# Reshaping an antibody interface with UPF0225 protein FHX52_1342

The target is UPF0225 protein FHX52_1342 from Actinomycetes: MTLGGGSRVVPEGELCPCDSTLPYAACCGPLVAGERLASTAEQLMRSRYTAYAVGEALHGWRTWHPATRPERVTPDPATTWTGLTVLRVEGGGEDDETGVVEFVARWREPSAGRGARTGELHEVSRFGRRAGRWLYVDGDVG

The starting Fv (chains H: and L:, each numbered sequentially): VH: EVQLVESGGGLVQPGGSLRLSCAASGFTISYQGMHWVRQAPGKGLEWVGLIGLYAGASIYDPKFQDRATISADNSKNTAYLQMNSLRAEDTAVYYCARNAFRRLAYWGQGTLVTVSS VL: DIQMTQSPSSLSASVGDRVTITCRASRDLSYELNWYQQKPGKAPKVLIYYADELQEGVPSRFSGSGSGTDYTLTISSLQPEDFATYYCLQGLALPLTFGQGTKVEIK

Predicted starting complex, target first:
């Protein structure tokens, strides 16, 4: 699954795009920057969403399980991601080997401005641990 | 459906303390966190602080940093606001609110705190 | 802290009038600006989020616009039930900050 989005700098103190109610620097920022590995599947899922929202698509590719990842990730640069809600988490804890995260992400498609088209991505995503790292495997898109 | 119910308001003396509760239903508080917002009588809305993911990451407006504590009990799906050293200007309706899709989409009904001798 | 300056602080208008309320931020909000309506004795209710997105269930006479530091809430044809106080809120950075509010009185 590839998500669209443009690049931007996230200033100190900005809230994380993943709607965790935490600042970017205390939530997804270190993961997207490659400074820290995700401790849980949910944390990884949020960091992957955020990476697409801020235009860091390589984070999405590098955290994709090698067995299932596409050759390249090509986000639509005109798509704006406008929020995330996690609905359910099963497994995926620090001591688990697999996990499931169900979420809804909202997006808008570009036009001459904003508000032209909007929609939702509803996914049940599966994650696995490989060599101590959480990786996105695949998901059921509804 | 999402519901938030605040409780714990009432009359307190200056210098006193109180603990407000925000019972959440329709979502799991540890996935989303919770904000606290207050409104003095006849005045505007004022953000107090939040508790975010992982139930230990609380952040406050600096004016409350030294005397407010926001916490959560995930087993009860409830967030709390503890305020100490209360003053007359802390008289307000206190709301809890949940962020969804980049806005404070869900609010409780509020609980009134009156600080008076 | 991001300062939010909302204007006017109050206004009176007739049913059917077009009403505009503005909010200026001390820095670029990148559309992270929301509008709330609050009626006496009630909790705030979101009308507009992400600058111009209409909340489900909100009448289409409400609209939002703007970018950068300047944002506007418009009521295209004021109705009696629109008597309320309106607040903008920046959701970009902590601490979250509200505008001072605009009280809209009918008549």
């Amino acid at each position: 699954m590839t998500l669209g989005g443009g690049s931007r700098v996230v200033p100190e103190g900005e809230l994380c795009p993943c709607d965790s109610t935490l600042p970017y620097a205390a939530c997804c920022g270190p993961l997207v920057a490659g400074e820290r590995l995700a401790s849980t599947a949910e944390q990884l899922m949020r960091s992957r969403y955020t990476a697409y929202a801020v235009g860091e698509a390589l984070h999405g590719w590098r955290t994709w399980h090698p067995a299932t990842r596409p050759e390249r990730v090509t986000p639509d640069p005109a798509t704006t991601w406008t929020g995330l809600t996690v609905l359910r988490v099963e497994g995926g804890g620090e001591d688990d080997e697999t996990g499931v995260v169900e979420f809804v992400a909202r997006w808008r498609e570009p036009s001459a401005g904003r508000g032209a088209r909007t929609g939702e991505l509803h996914e049940v995503s599966r994650f696995g641990r490989r060599a101590g790292r959480w990786l996105y495997v695949d998901g059921d898109v509804g | 459906e999402v519901q938030l119910v605040e409780s714990g308001g009432g009359l307190v003396q200056p210098g006193g303390s109180l603990r407000l509760s925000c019972a959440a239903s329709g979502f799991t508080i540890s996935y989303q966190g919770m904000h606290w917002v207050r409104q003095a009588p006849g005045k505007g809305l004022e953000w107090v602080g939040l508790i975010g993911l992982y139930a230990g990451a609380s952040i406050y407006d600096p004016k409350f940093q030294d005397r407010a504590t926001i916490s959560a009990d995930n087993s009860k799906n409830t967030a709390y606001l503890q305020m100490n050293s209360l003053r007359a200007e802390d008289t307000a309706v206190y709301y809890c609110a949940r962020n969804a899709f980049r806005r404070l989409a869900y609010w409780g009904q509020g609980t009134l705190v009156t600080v008076s001798s | 802290d991001i300062q939010m300056t909302q204007s006017p602080s109050s206004l009176s208008a007739s049913v059917g009038d077009r009403v505009t309320i503005t909010c200026r931020a001390s820095r670029d909000l990148s559309y992270e600006l929301n509008w709330y309506q609050q009626k006496p004795g009630k909790a705030p209710k979101v009308l507009i989020y992400y600058a111009d997105e209409l909340q489900e269930g909100v009448p289409s006479r409400f609209s939002g616009s703007g970018s950068g530091t300047d944002y506007t809430l418009t009521i295209s044809s004021l109705q009696p039930e629109d008597f309320a106080t309106y607040y903008c809120l920046q959701g970009l950075a902590l601490p979250l900050t509200f505008g001072q509010g605009t009280k809209v009185e009918i008549k």

Every structure and binding outcome here is a prediction from modelling, not a measurement.

## 1. H:R102K

Placed in the starting antibody, H:R102K appears to favor predicted binding. This CDR-H3 position keeps its backbone hydrogen bond to target Asp19, while lysine adds contact with Pro17 and avoids the arginine's close approach to target Arg8. Relief of charge repulsion is a plausible reason. This candidate becomes the parent.

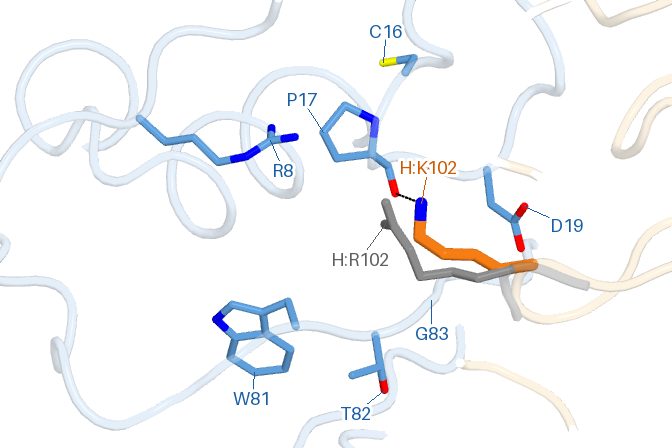
H:R102K near target Arg8, Pro17 and Asp19, with the old side chain gray, the new one orange and target residues blue. The close-ups each come from a single predicted structure, whose polar contacts are dashed; the text counts only contacts that most of the models share.

## 2. H:Y54W and L:Y50F

The computed effect of H:Y54W with L:Y50F is neutral. The larger ring in CDR-H2 extends to target Cys27 and Arg46, but L:Phe50 loses the tyrosine's contact with target Arg108. Gains and losses may cancel, and the parent stays.

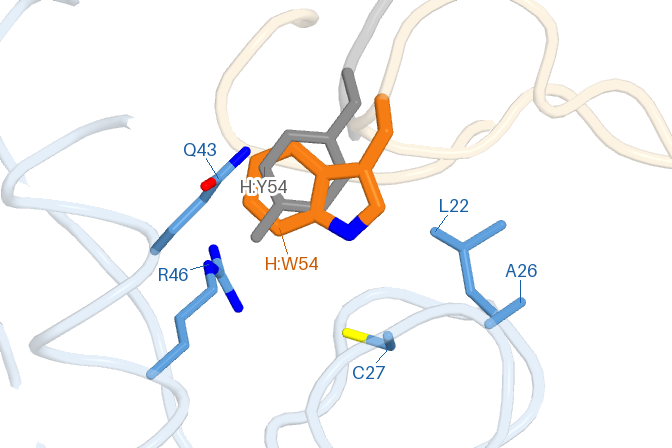
H:Y54W beside target Leu22, Cys27, Gln43 and Arg46.

## 3. H:G52S and L:A93K

Against the parent, the candidate with H:G52S and L:A93K ranks higher for predicted binding. Both original residues only graze the target. H:Ser52 now hydrogen-bonds to the backbone of target Ser20, and L:Lys93 lies along target Gly13 and Glu14, an acidic stretch that should suit it. Either could be responsible, and both are carried forward.

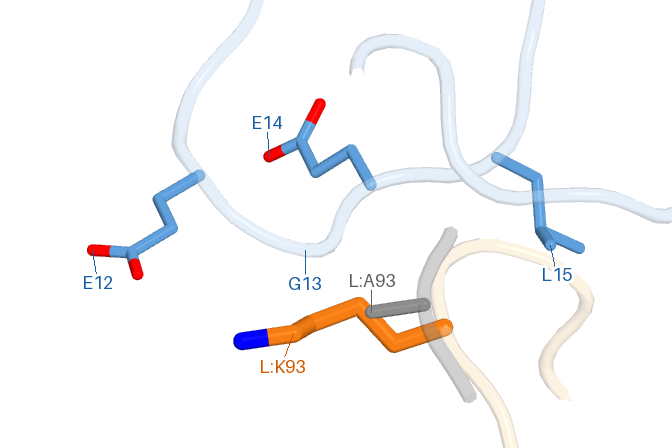
L:A93K alongside the target loop from Glu12 to Leu15.

## 4. H:G33Y and L:E53G

Together, H:G33Y and L:E53G look strongly unfavorable for modelled binding. H:Tyr33 gains a hydrogen bond to target Arg46, but nearby H:Tyr31 loses contact with target Val86 and Leu87, suggesting crowding in CDR-H1. Removing L:Glu53 also eliminates a salt bridge to target Arg108. Neither change is kept.

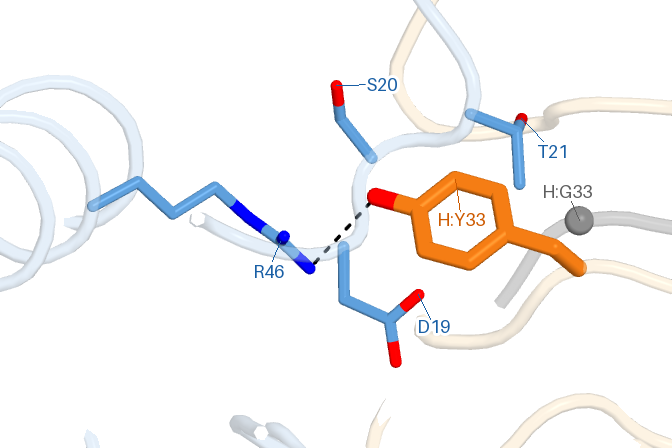
H:G33Y with target Ser20, Thr21 and Arg46.

## 5. H:A100E

H:A100E has essentially no effect on predicted binding. Like the alanine, the glutamate only brushes target Asp19 and Thr85, so its charge apparently finds no partner. The parent is unchanged.

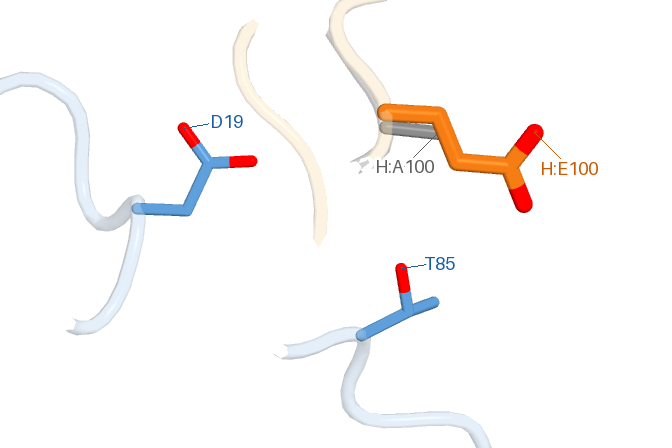
H:A100E near target Asp19 and Thr85.

## 6. H:L50M, H:F101T and L:Y49K

Combining H:L50M, H:F101T and L:Y49K gives a candidate about level with the parent in computed binding. H:Met50 preserves contact with target Thr21. H:Thr101 gives up the phenylalanine's contacts with target Leu84, Thr85 and Val104, and L:Lys49 replaces a hydrogen bond to target Arg106 with a nearby like charge. The contacts do not explain why this is tolerated. The parent stays.

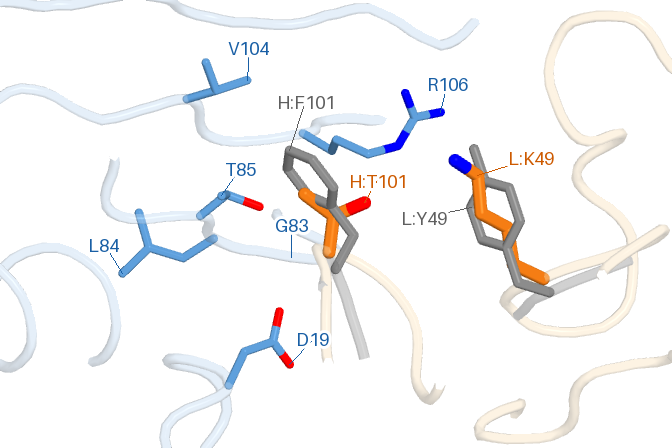
H:F101T and L:Y49K with target Gly83 to Thr85, Val104 and Arg106.

## 7. H:Y31M and L:Y49S

In the parent, H:Y31M and L:Y49S seem inconsequential for predicted binding. Methionine retains target Arg88 and Val89, though it loses the tyrosine's hydrogen bonds, and L:Ser49 makes no hydrogen bond to target Arg106. Partial hydrophobic cover of the strand may be enough. Neither change is adopted.

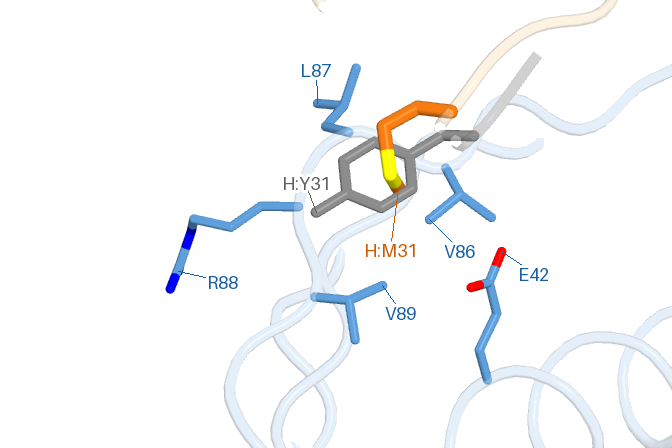
H:Y31M against the target strand from Val86 to Val89.

## 8. H:A55Y and L:G91V

The modelled effect of H:A55Y with L:G91V is detrimental. H:Tyr55 reaches beyond target Leu22 to Ser20 and Cys27, while L:Val91, like the glycine, hardly meets target Leu15. Nothing in these contacts accounts for the decline, and the candidate is dropped.

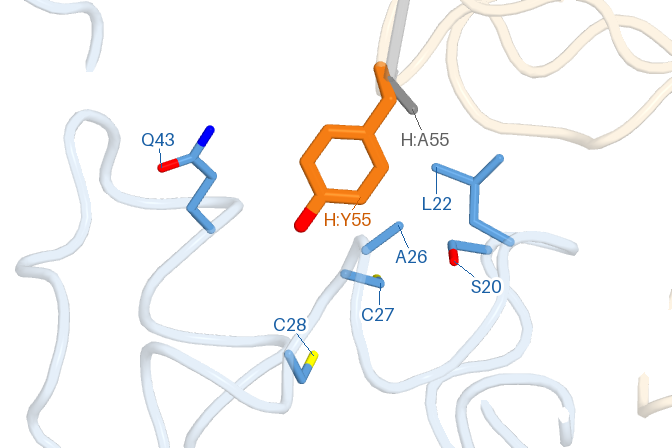
H:A55Y among target Ser20, Leu22 and Cys27.

## 9. H:Q32L and H:Y54E

With H:Q32L and H:Y54E, predicted binding ranks below the parent's. Leucine cannot reproduce the glutamine's hydrogen bond to the backbone of target Val86. Glutamate abandons the ring's packing against target Ser20, Glu42, Gln43 and Arg46, and may be repelled by Glu42. Either loss could matter, and both changes are discarded.

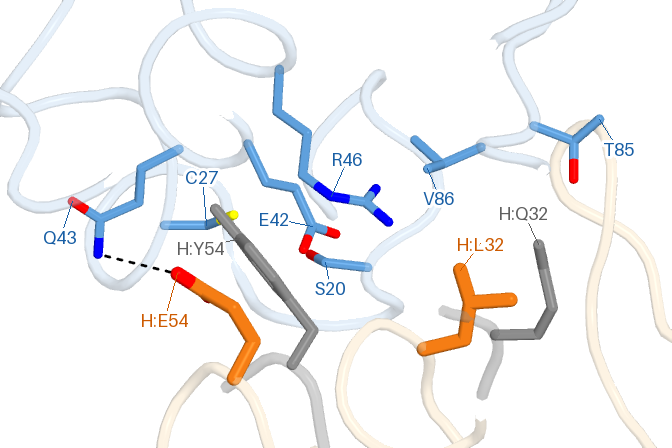
H:Y54E and H:Q32L with target Glu42, Gln43, Arg46 and Val86.

## 10. H:S52G and H:K102R

Restoring starting residues through H:S52G and H:K102R appears unfavorable for computed binding. H:Arg102 now forms a salt bridge with target Asp19, but H:Asn99 loses its hydrogen bond to that residue, and glycine forfeits the serine's bond to target Ser20. The result agrees with the earlier gains, so serine and lysine remain.

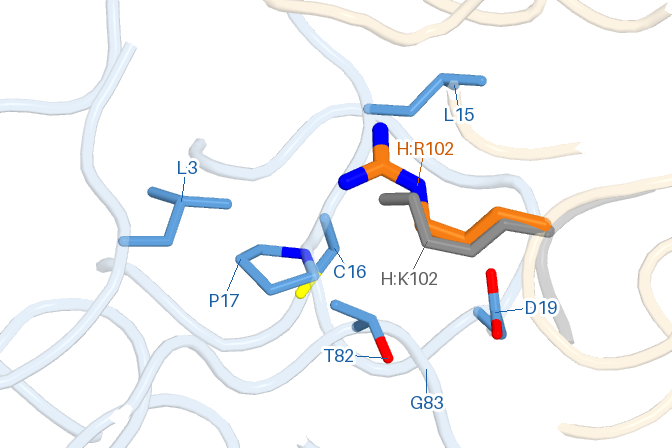
H:K102R near target Pro17, Asp19 and Gly83.

## 11. H:Y54F, H:A55M and L:K93R

The joint effect of H:Y54F, H:A55M and L:K93R on predicted binding is favorable. H:Phe54 keeps a ring against target Glu42 and Arg46 and adds Cys27, while flexible H:Met55 spans target Leu22, Cys27 and Gln43. L:Arg93 adds a hydrogen bond to the backbone of target Glu12. These gains seem to outweigh losses that include the H:Ser52 hydrogen bond. This candidate becomes the parent.

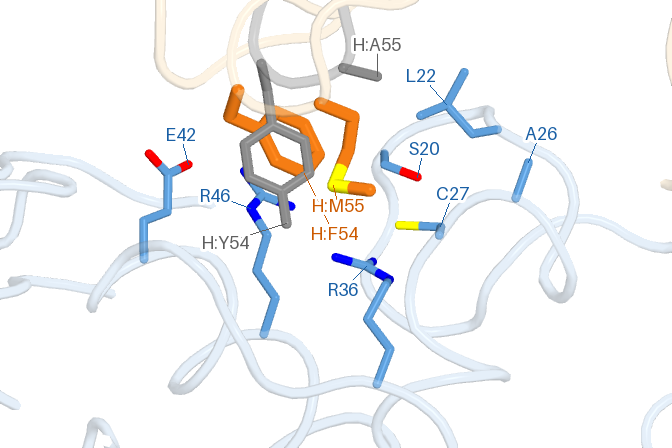
H:Y54F and H:A55M with target Leu22, Cys27, Glu42 and Arg46.

## 12. H:S30A and H:F101V

Compared with the new parent, the candidate with H:S30A and H:F101V ranks lower for modelled binding. H:Ser30 has little contact to lose, whereas H:Val101 no longer covers target Gly83 to Thr85 or Val104. The missing ring is a tempting explanation, but threonine is tolerated in candidate 6, so context may matter. The parent is retained.

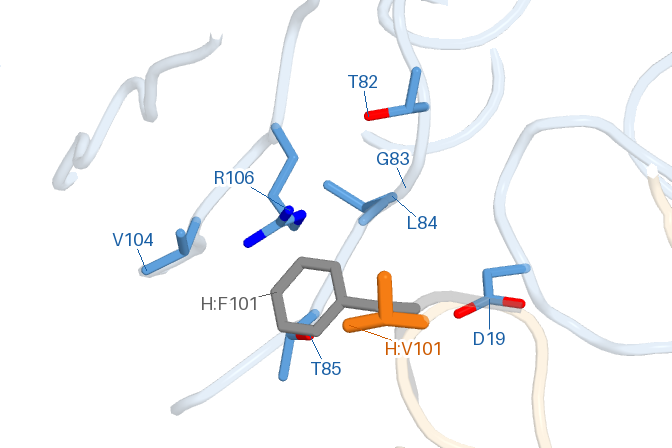
H:F101V facing target Gly83 to Thr85, Val104 and Arg106.

## 13. H:Y31K, L:L92I and L:L94S

Introducing H:Y31K, L:L92I and L:L94S looks very damaging to predicted binding. H:Lys31 loses contact with target Leu87 and Arg88 and the hydrogen bond to Val89, and its charge may suit this arginine-flanked site less well than neutral methionine does. L:Ser94 largely releases target Leu15, while L:Ile92 preserves the leucine's contacts. None is carried forward.

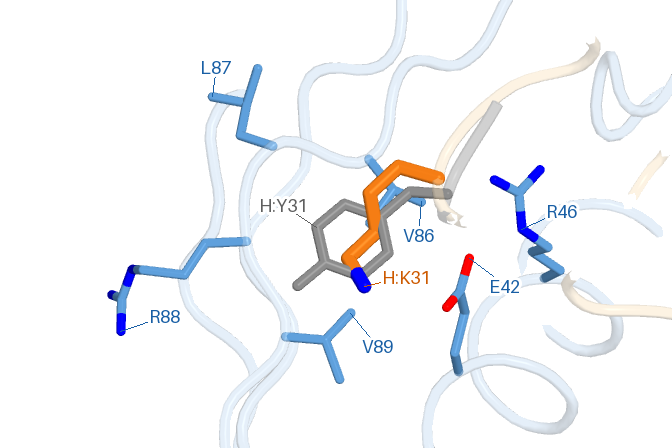
H:Y31K beside target Arg46 and Val86 to Val89.

## 14. H:G33H and H:F101Y

The expected effect of H:G33H with H:F101Y is weaker binding. H:Tyr101 reproduces the phenylalanine's contacts. H:His33 hydrogen-bonds to the backbone of target Ser20, but H:Tyr31 loses its bonds to target Arg46 and Val89. As in candidate 4, replacing H:Gly33 may disturb its neighbors, though neither candidate isolates this. The parent stands.

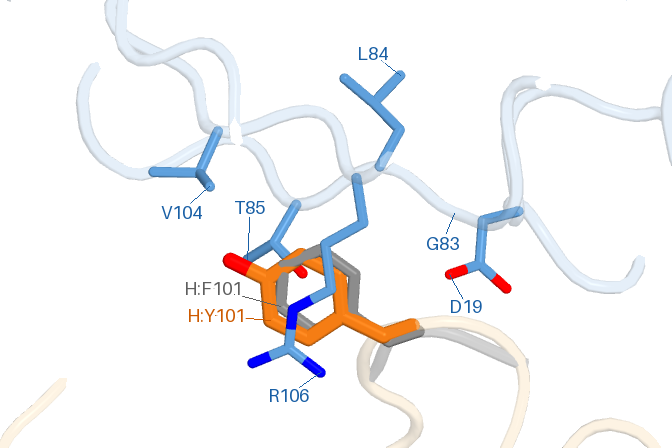
H:F101Y with target Asp19, Gly83 to Thr85, Val104 and Arg106.

## What this target wants from a binder

Candidate 11 is the best overall, with predicted binding far better than the start and a confidently modelled interface. It carries H:G52S, H:Y54F, H:A55M, H:R102K and L:A93R.

Its sequence is: VH: EVQLVESGGGLVQPGGSLRLSCAASGFTISYQGMHWVRQAPGKGLEWVGLISLFMGASIYDPKFQDRATISADNSKNTAYLQMNSLRAEDTAVYYCARNAFKRLAYWGQGTLVTVSS VL: DIQMTQSPSSLSASVGDRVTITCRASRDLSYELNWYQQKPGKAPKVLIYYADELQEGVPSRFSGSGSGTDYTLTISSLQPEDFATYYCLQGLRLPLTFGQGTKVEIK

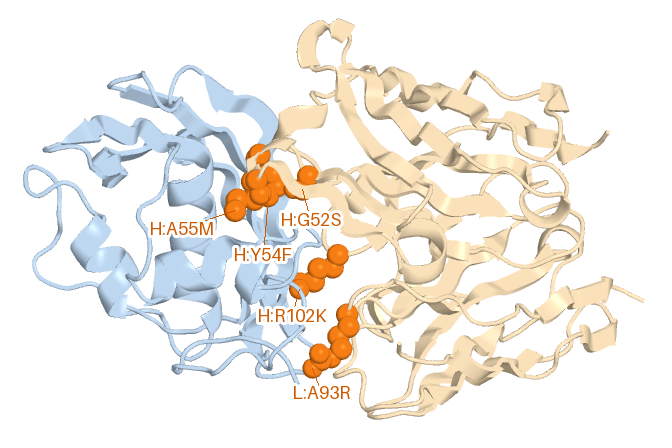
The final complex, with the target pale blue, the binder pale orange and side chains that differ from the start as orange spheres.

The predictions favor an aromatic H:Phe54 and a flexible, hydrophobic H:Met55 over the target patch around Leu22, Cys27 and Arg46, with a small H:Ser52 alongside. They also favor a long, basic side chain such as L:Arg93 by target Glu12 to Glu14, and H:Lys102 over arginine near target Asp19, the only gain traced to a single change.

H:Tyr31 and H:Phe101 cover the target's strands, although some combinations tolerate losing either ring. The best model also retains the H:Gln32 hydrogen bond to target Val86, the L:Glu53 salt bridge to target Arg108, and hydrophobic L:Leu94 against target Leu15.

With the caution that these changes come in combinations, the predictions argue against bulk in place of H:Gly33, a positive charge replacing H:Tyr31, an acid replacing H:Phe54, and trimming L:Glu53 or L:Leu94.